The target was a bacterial Arc-like DNA binding domain-containing protein.

Target sequence: MAKKESSTKSFVLRVDAETMDAIEKWAADEFRSTNGQLQWIIAEALKKSGRIKKSRNPKPEQEEEEENT

Starting antibody Fv, with heavy (HC) and light (LC) chains each numbered sequentially: VH: QVQLVQSGAEVKKPGSSVKVSCKASGGTFKFYPVSWVRQAPGQGLEYLGYIDFVEDIANYNEKFKGRVTITADKSTSTAYMELSSLRSEDTAVYYCARDQLPSPLYPESSFVWGQGTMVTVSS VL: DVVMTQSPLSLPVTLGQPASISCRSSQSLSPEDAYRSINWFQQRPGQSPRRLIYKLSNRDSGVPDRFSGSGSGTDFTLKISRVEAEDVGVYYCMQSLNRYWTFGQGTKLEIK

A model of the two together, with the target as the first chain:
């Protein structure tokens, strides 16, 4: 378990209840937790916008994951 | 395009356990749950459960609760299904599967099955 | 829990003719629940299953337009407008509500 290193930051997001309900339904359809669904939405938006890429080799996670901490 | 590659066939004795692996390639593994389904020879599909990698929480078909354990290793993009106290009726092909429904960011749908792992439990 | 019951279990069809497979849920599904959860899969001999239909009526990527899904309440249908030789296999309906998959027992489609 001891992996939850200092590489995680958190923030409290407040949205309308209707928006959160929609997110929770979407998460249920995807078999994700609400937290996992939000992480996926954010990751996809960042990727599509070109604002984040893997720090090294463009290969997917299956090869290696590197963190420059 | 994700591919799911499973470990090879197993022959087991009654009362033992089997652990099947399912390695994902291509794409972001940690956001997509992996489900497990089995199919006895000549029979239909039977759901075993799934794992949510973000929370590392599994959910199981009640029929198998207590005998099945589903886990994941994010560092290797691999899910595992372990079935204990094996019986002859557990002889089946075991599949992992992953669903990616379309979204505004990824409009194409994708449902991926592993190639299957035959588990034979000798009587 | 929801039980999915398919009929017929065996479906011989003449090449080029339409085919229809029914799936009935043990509980009536609201339009929203049916839309969110009803899927159809095809399994050709010796292969892993392949999804044909998701969210009641949407074809998965690469699925020919001769396949269509529909239904409401307790009754759901997969139709093949013109059966081709490669359509031989077993077809399963599935519902995915409540983070749980429930499959029908399968319908074996054969060319007559």
């Amino acid at each position: 378990m001891a992996k939850k290193e200092s590489s995680t930051k958190s923030f409290v997001l407040r949205v309308d209840a209707e928006t959160m309900d929609a997110i929770e339904k979407w998460a249920a359809d995807e078999f994700r937790s609400t937290n996992g669904q939000l992480q996926w939405i954010i990751a996809e938006a960042l990727k599509k916008s070109g604002r984040i890429k893997k720090s090294r080799n463009p290969k997917p996670e299956q090869e290696e994951e590197e963190e420059n901490t | 395009q994700v591919q799911l590659v499973q470990s090879g066939a197993e022959v087991k004795k009654p009362g033992s356990s089997v652990k099947v692996s399912c390695k994902a390639s291509g794409g972001t593994f940690k956001f997509y749950p992996v489900s497990w389904v089995r199919q006895a020879p000549g029979q239909g599909l039977e759901y075993l459960g799934y794992i949510d990698f973000v929370e590392d929480i599994a959910n199981y078909n009640e029929k198998f609760k207590g005998r099945v354990t589903i886990t994941a290793d994010k560092s290797t993009s691999t899910a595992y299904m372990e079935l204990s106290s094996l019986r002859s009726e557990d002889t089946a092909v075991y599949y992992c599967a992953r669903d990616q429904l379309p979204s505004p960011l990824y409009p194409e749908s994708s449902f991926v099955w592993g190639q299957g792992t035959m588990v034979t439990v000798s009587s | 829990d929801v039980v999915m019951t398919q009929s017929p279990l065996s479906l011989p069809v003449t090449l080029g003719q339409p085919a229809s497979i029914s799936c009935r849920s043990s509980q009536s599904l609201s339009p929203e629940d049916a839309y969110r959860s009803i899927n159809w899969f095809q399994q050709r001999p010796g292969q892993s299953p392949r999804r044909l239909i998701y969210k009641l009526s949407n074809r998965d990527s690469g699925v020919p337009d001769r396949f269509s899904g529909s239904g409401s309440g307790t009754d759901f249908t997969l139709k093949i407008s013109r059966v081709e030789a490669e359509d031989v296999g077993v077809y399963y309906c599935m519902q995915s509500l409540n983070r749980y998959w429930t499959f029908g027992q399968g319908t074996k489609l054969e060319i007559k």

Every structure and binding outcome described here came from computation rather than experiment.

## Round 1: HC 101 and 106

With HC L101→P + Y106→S, the binder's predicted hold on the target was essentially unchanged, and the start remained the running best. In CDR-H3, proline rested against target E30 as leucine had, while serine gave up the tyrosine's hydrogen bonds to target E44 and K47. The pose shifted, and LC E32 lost its salt bridge to target K25. The contacts did not explain why these losses cost so little.

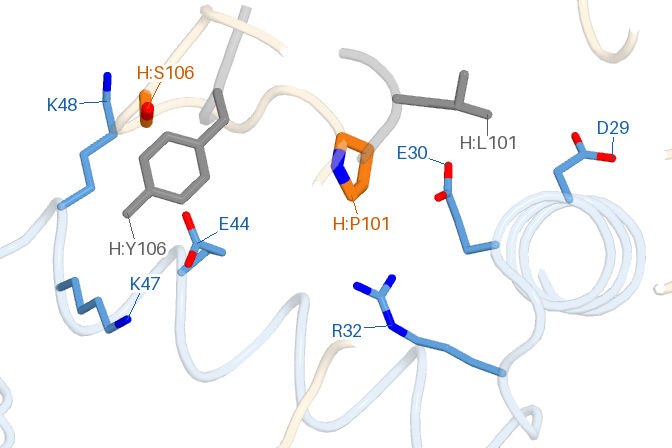
HC Y106→S + L101→P beside target D29, E30, R32, E44, K47 and K48, with old side chains gray, new ones orange and target residues blue. Only one of the repeated predictions is pictured each time, with dashes for its possible hydrogen bonds; the text follows the consensus of the predictions, so the two can differ.

## Round 2: HC 54 and 107

The HC V54→A + P107→R variant brought no computed gain or loss and was set aside. The CDR-H2 valine had lain against target G36, whereas the proline had no lasting contact. The new complex could not be modelled reliably, so the apparent tolerance was uncertain.

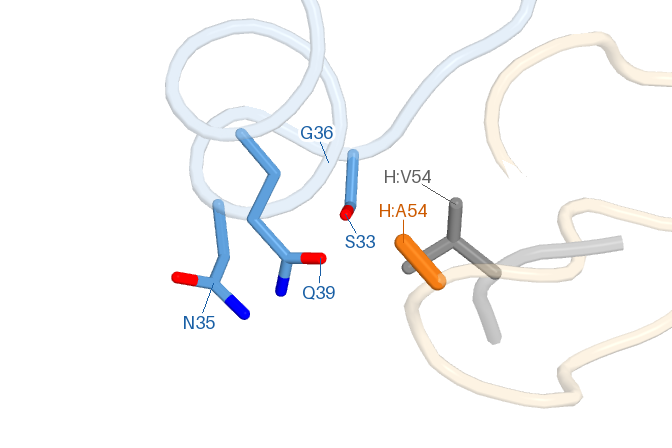
HC V54→A with target S33, N35, G36 and Q39.

## Round 3: HC 52

Relative to the running best, HC D52→E strengthened the predicted association and was carried forward. In CDR-H2, aspartate had hydrogen-bonded to the side chain and backbone of target S33. Glutamate, one methylene longer, only grazed target F31 and S33 in a shifted pose, and HC L105 lost its backbone hydrogen bond to target K48. These contacts did not account for the improvement.

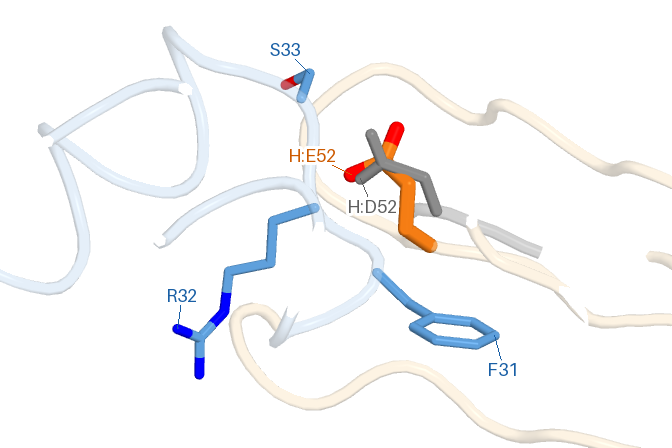
HC D52→E with target F31, R32 and S33.

## Round 4: HC 31 and 101

The HC F31→L + L101→K mutations enhanced predicted affinity, and both joined the running best. Leucine in CDR-H1 kept the backbone hydrogen bond to target R32 and the packing against Q39 and W40, but no longer reached A43. Lysine still lay against target E30 and added a hydrogen bond to the backbone of D29.

As the pose adjusted, HC Y32 gained a hydrogen bond to target E44 and HC E52 to target S33, while HC S103 left target W40. A positive side chain plausibly suited the target's acidic D29 and E30, although neither mutation was tested alone.

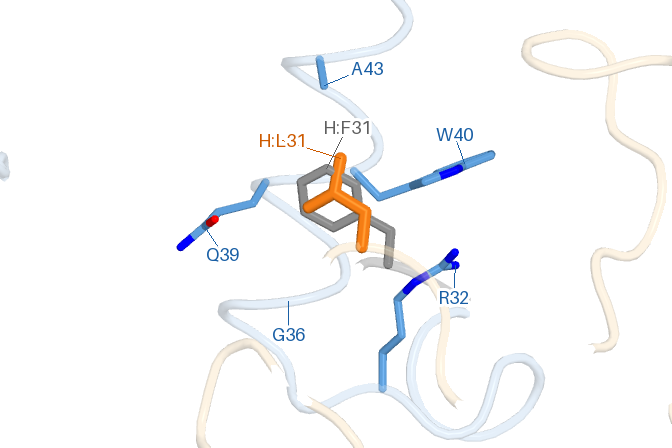
HC F31→L with target R32, G36, Q39, W40 and A43.

## Round 5: LC 36 and 99

When LC R36→W + R99→F was built in, the target was predicted to find the binder a far looser partner, and the pair was discarded. Tryptophan met target W26 and D29 but could not replace the arginine's salt bridge to D29. Phenylalanine preserved packing against target A28 and F31 without the hydrogen bond to the R32 backbone. The salt bridge to target K25 also passed from LC E32 to LC D33. Aromatic bulk seemed a poor substitute for the arginines' polar bonds.

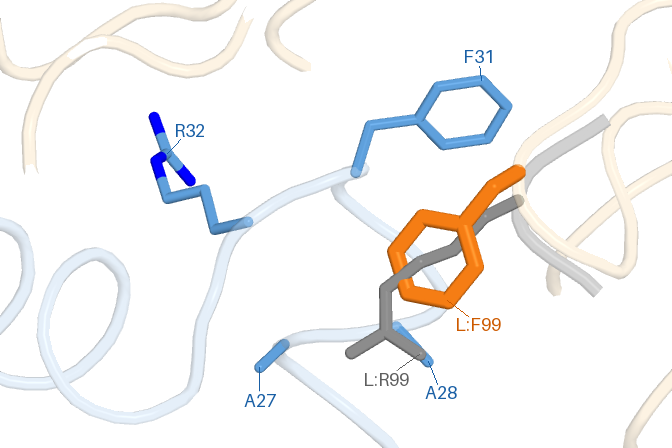
LC R99→F with target A27, A28, F31 and R32.

## Round 6: HC 33

The HC P33→W variant was expected to bind far less tightly than the running best and was dropped. Proline had fitted against target loop residues F31 and R32. No dependable pose emerged for the variant, but a reasonable inference was that this CDR-H1 site lacked room for an indole ring.

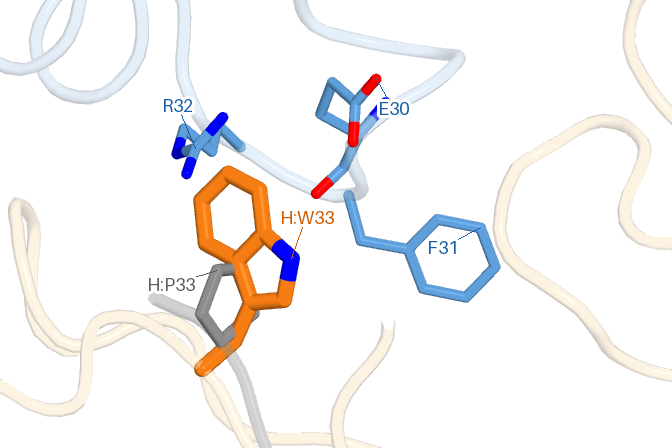
HC P33→W, laid onto the earlier design's pose, with target E30, F31 and R32.

## Round 7: HC 100 and LC 96

With HC Q100→D + LC S96→I, the modelled hold on the target loosened, and neither mutation was kept. Glutamine had hydrogen-bonded to target R32 and leaned on W40; the shorter aspartate merely brushed W40. Isoleucine contacted target F31 as serine had. The pose moved, drawing HC L105 away from target W40, I41 and E44. Losing the glutamine's reach was a plausible cause, though the isoleucine may have contributed.

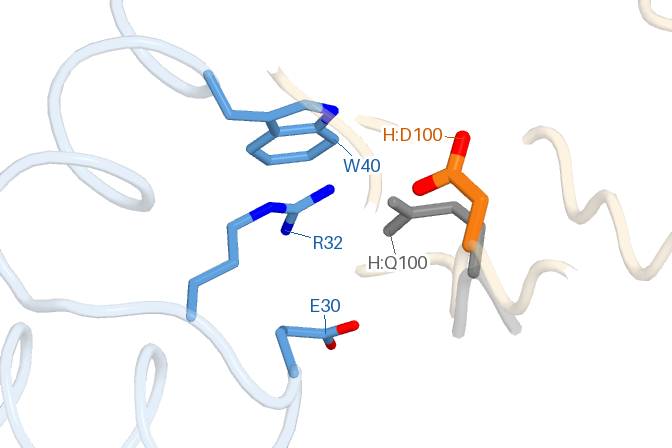
HC Q100→D with target E30, R32 and W40.

## Round 8: HC 54 and 100

The HC V54→H + Q100→K variant was one to drop, with far worse predicted binding. Histidine exchanged valine's contact with target N35 for one with W40, and lysine found no steady partner. In the altered pose, HC Y32 lost its hydrogen bonds to target W40 and E44. New bonds from HC E55 to target Q39 and HC S103 to target E44 apparently did not compensate. Neither charge at HC 100 had preserved glutamine's bond to target R32.

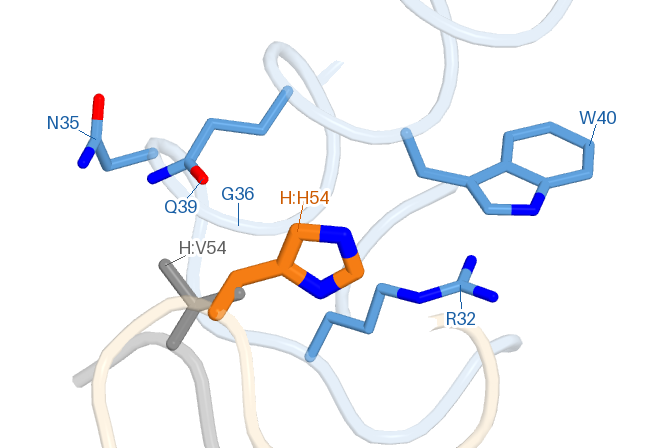
HC V54→H with target R32, N35, G36, Q39 and W40.

## Round 9: HC 27

Relative to the running best, HC G27→P did not appreciably alter the computed association and was not adopted. Glycine had made no stable contact, and proline only skimmed E67 near the target's C-terminus. HC E52 gained a hydrogen bond to the backbone of target S33 while HC L105 lost packing, changes that may have offset each other.

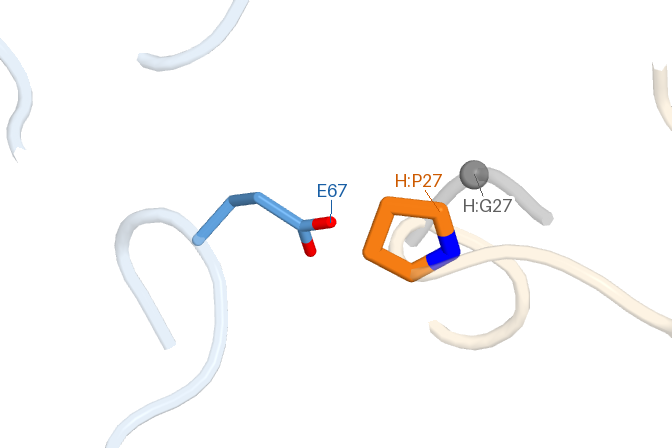
HC G27→P near target E67, with the old binder laid onto the new pose.

## Round 10: HC 32 and 50

The HC Y32→M + Y50→M mutations sharply reduced predicted affinity and were rejected. HC Y32 had hydrogen-bonded to target W40 and E44, and HC Y50 had packed against target F31. Methionine offered neither a ring nor a hydroxyl, which probably mattered, but the variant could not be placed with confidence and the two effects were not separated.

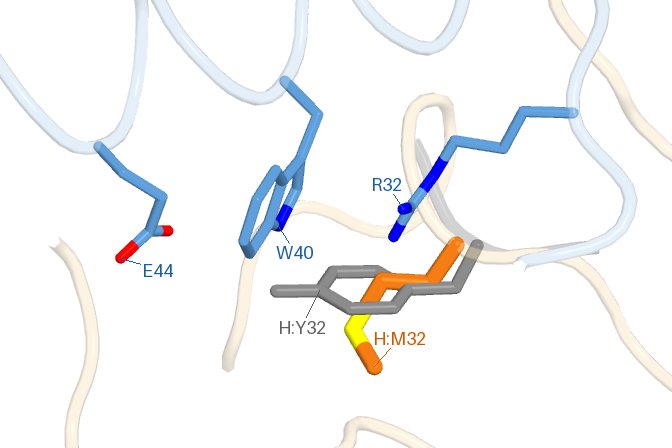
HC Y32→M with target R32, W40 and E44.

## Round 11: HC 52

Once HC E52→H was introduced, the binder became a much looser partner in the prediction, so glutamate stayed. It had packed along target R32 and S33 and hydrogen-bonded to S33. Histidine yielded no trustworthy pose. Both acids had fared better here, suggesting that this loop preferred a carboxylate to a bulkier, largely neutral ring.

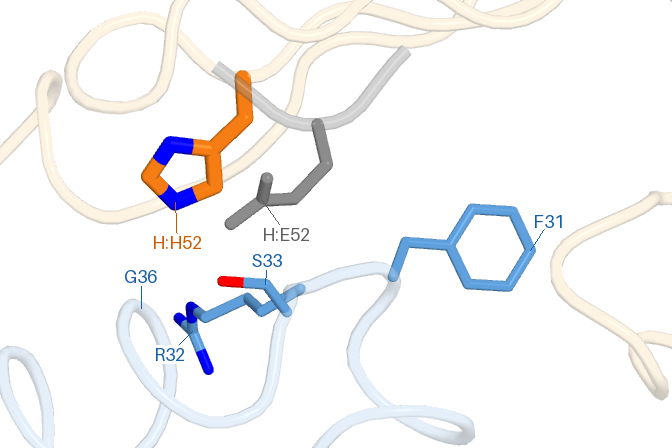
HC E52→H with target F31, R32, S33 and G36.

## Round 12: HC 106 and LC 100

The HC Y106→S + LC Y100→Q variant was expected to bind more tightly than the running best, and replaced it. Serine retained the tyrosine's contact with target W40 but not E44. In CDR-L3, glutamine remained at the fringe of target F31, like the tyrosine before it. HC L105 also lost a backbone hydrogen bond to target K48, so the contacts offered no clear reason for the gain. The same serine had appeared in the neutral pair of round 1, with a different companion and background, and could not be credited alone.

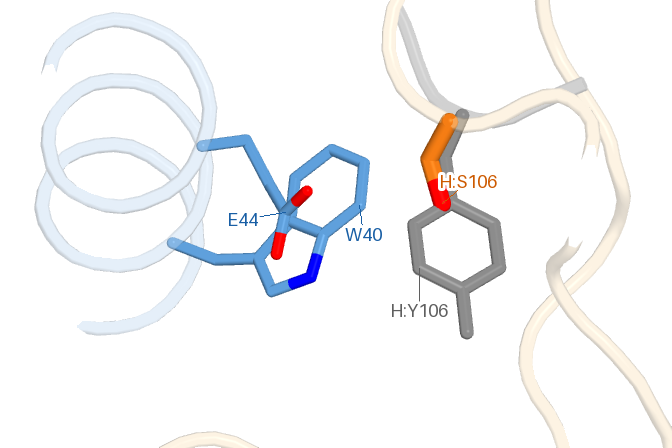
HC Y106→S with target W40 and E44.

## Round 13: HC 55 and LC 99

With HC E55→Q + LC R99→Q, the binder's predicted grip weakened, and the running best stood. HC Q55 touched target S33 and N35 but lacked glutamate's hydrogen bond to N35. LC Q99 kept contact with target F31 while losing A28 and the bond to the R32 backbone. Each neutral amide thus forfeited a hydrogen bond, and either loss could have mattered.

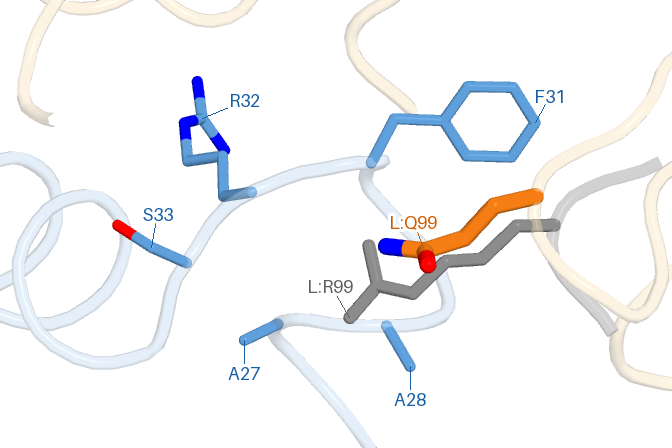
LC R99→Q with target A27, A28, F31, R32 and S33.

## Round 14: HC 35 and 50

The HC S35→K + Y50→F variant showed neither gain nor loss in modelled binding and was not retained. Lysine packed against target F31, which serine had scarcely reached, and phenylalanine maintained the tyrosine's contact with the same ring. The hydroxyl at HC 50 therefore appeared dispensable, at least in this pairing.

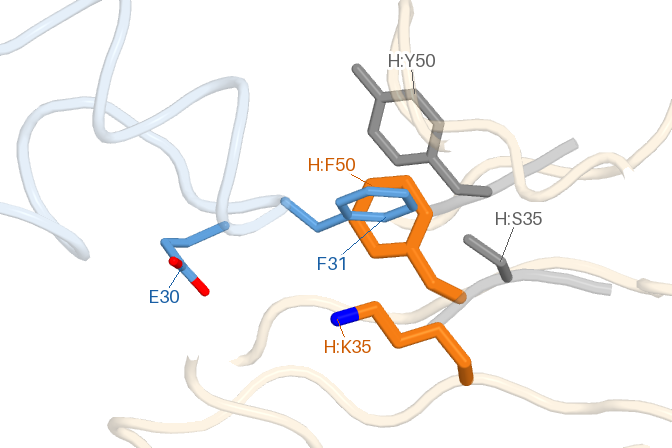
HC S35→K + Y50→F with target E30 and F31.

## Round 15: HC 55 and LC 36

Relative to the running best, HC E55→L + LC R36→K greatly weakened the predicted association and was discarded. Leucine's side chain could not reproduce glutamate's hydrogen bond to target N35. Lysine conserved the charge that had paired with target D29, but not arginine's broad, flat guanidinium group. Without a reliable pose, both explanations remained conjecture.

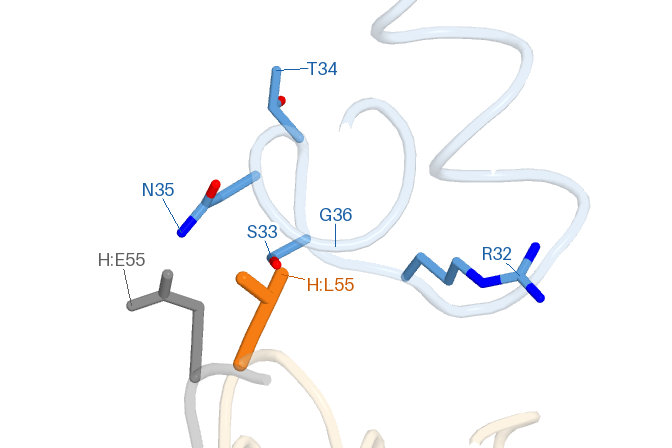
HC E55→L, laid onto the earlier design's pose, with target R32, S33, T34, N35 and G36.

## The final design

The best design overall came from round 12 and carried HC F31→L + D52→E + L101→K + Y106→S together with LC Y100→Q. It was predicted to bind far better than the start, with moderate confidence in the modelled interface.

Final sequence: VH: QVQLVQSGAEVKKPGSSVKVSCKASGGTFKLYPVSWVRQAPGQGLEYLGYIEFVEDIANYNEKFKGRVTITADKSTSTAYMELSSLRSEDTAVYYCARDQKPSPLSPESSFVWGQGTMVTVSS VL: DVVMTQSPLSLPVTLGQPASISCRSSQSLSPEDAYRSINWFQQRPGQSPRRLIYKLSNRDSGVPDRFSGSGSGTDFTLKISRVEAEDVGVYYCMQSLNRQWTFGQGTKLEIK

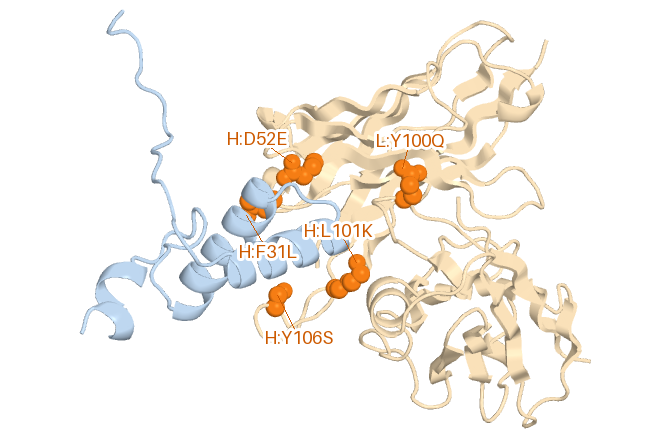
The final complex, with the target pale blue, the binder pale orange and side chains that differ from the start as orange spheres.

The predictions favored a binder that surrounded target F31 and W40. HC P33 and Y50 and LC S96, R99 and W101 enclosed target F31, with a compact residue apparently preferred at HC 33 and an aromatic one at HC 50. HC L31, Y32, Q100, L105 and S106 covered target W40, with the tyrosine also supplying a hydrogen bond.

Around this packing, the predictions favored well-matched polar side chains. Glutamates at HC 52 and 55 bonded to target S33 and N35, while HC Q100 and LC R99 bonded to target R32. Positive HC K101 and LC R36 formed salt bridges with target E30 and D29, respectively, and LC E32 paired with target K25.

The clearest things to avoid, on the computed evidence, were tryptophan at HC 33 and histidine at HC 52, each tested alone. Paired mutations also argued against replacing the arginines at LC 36 and 99, removing the acid at HC 55, placing a charge at HC 100, or exchanging both HC Y32 and Y50 for methionine.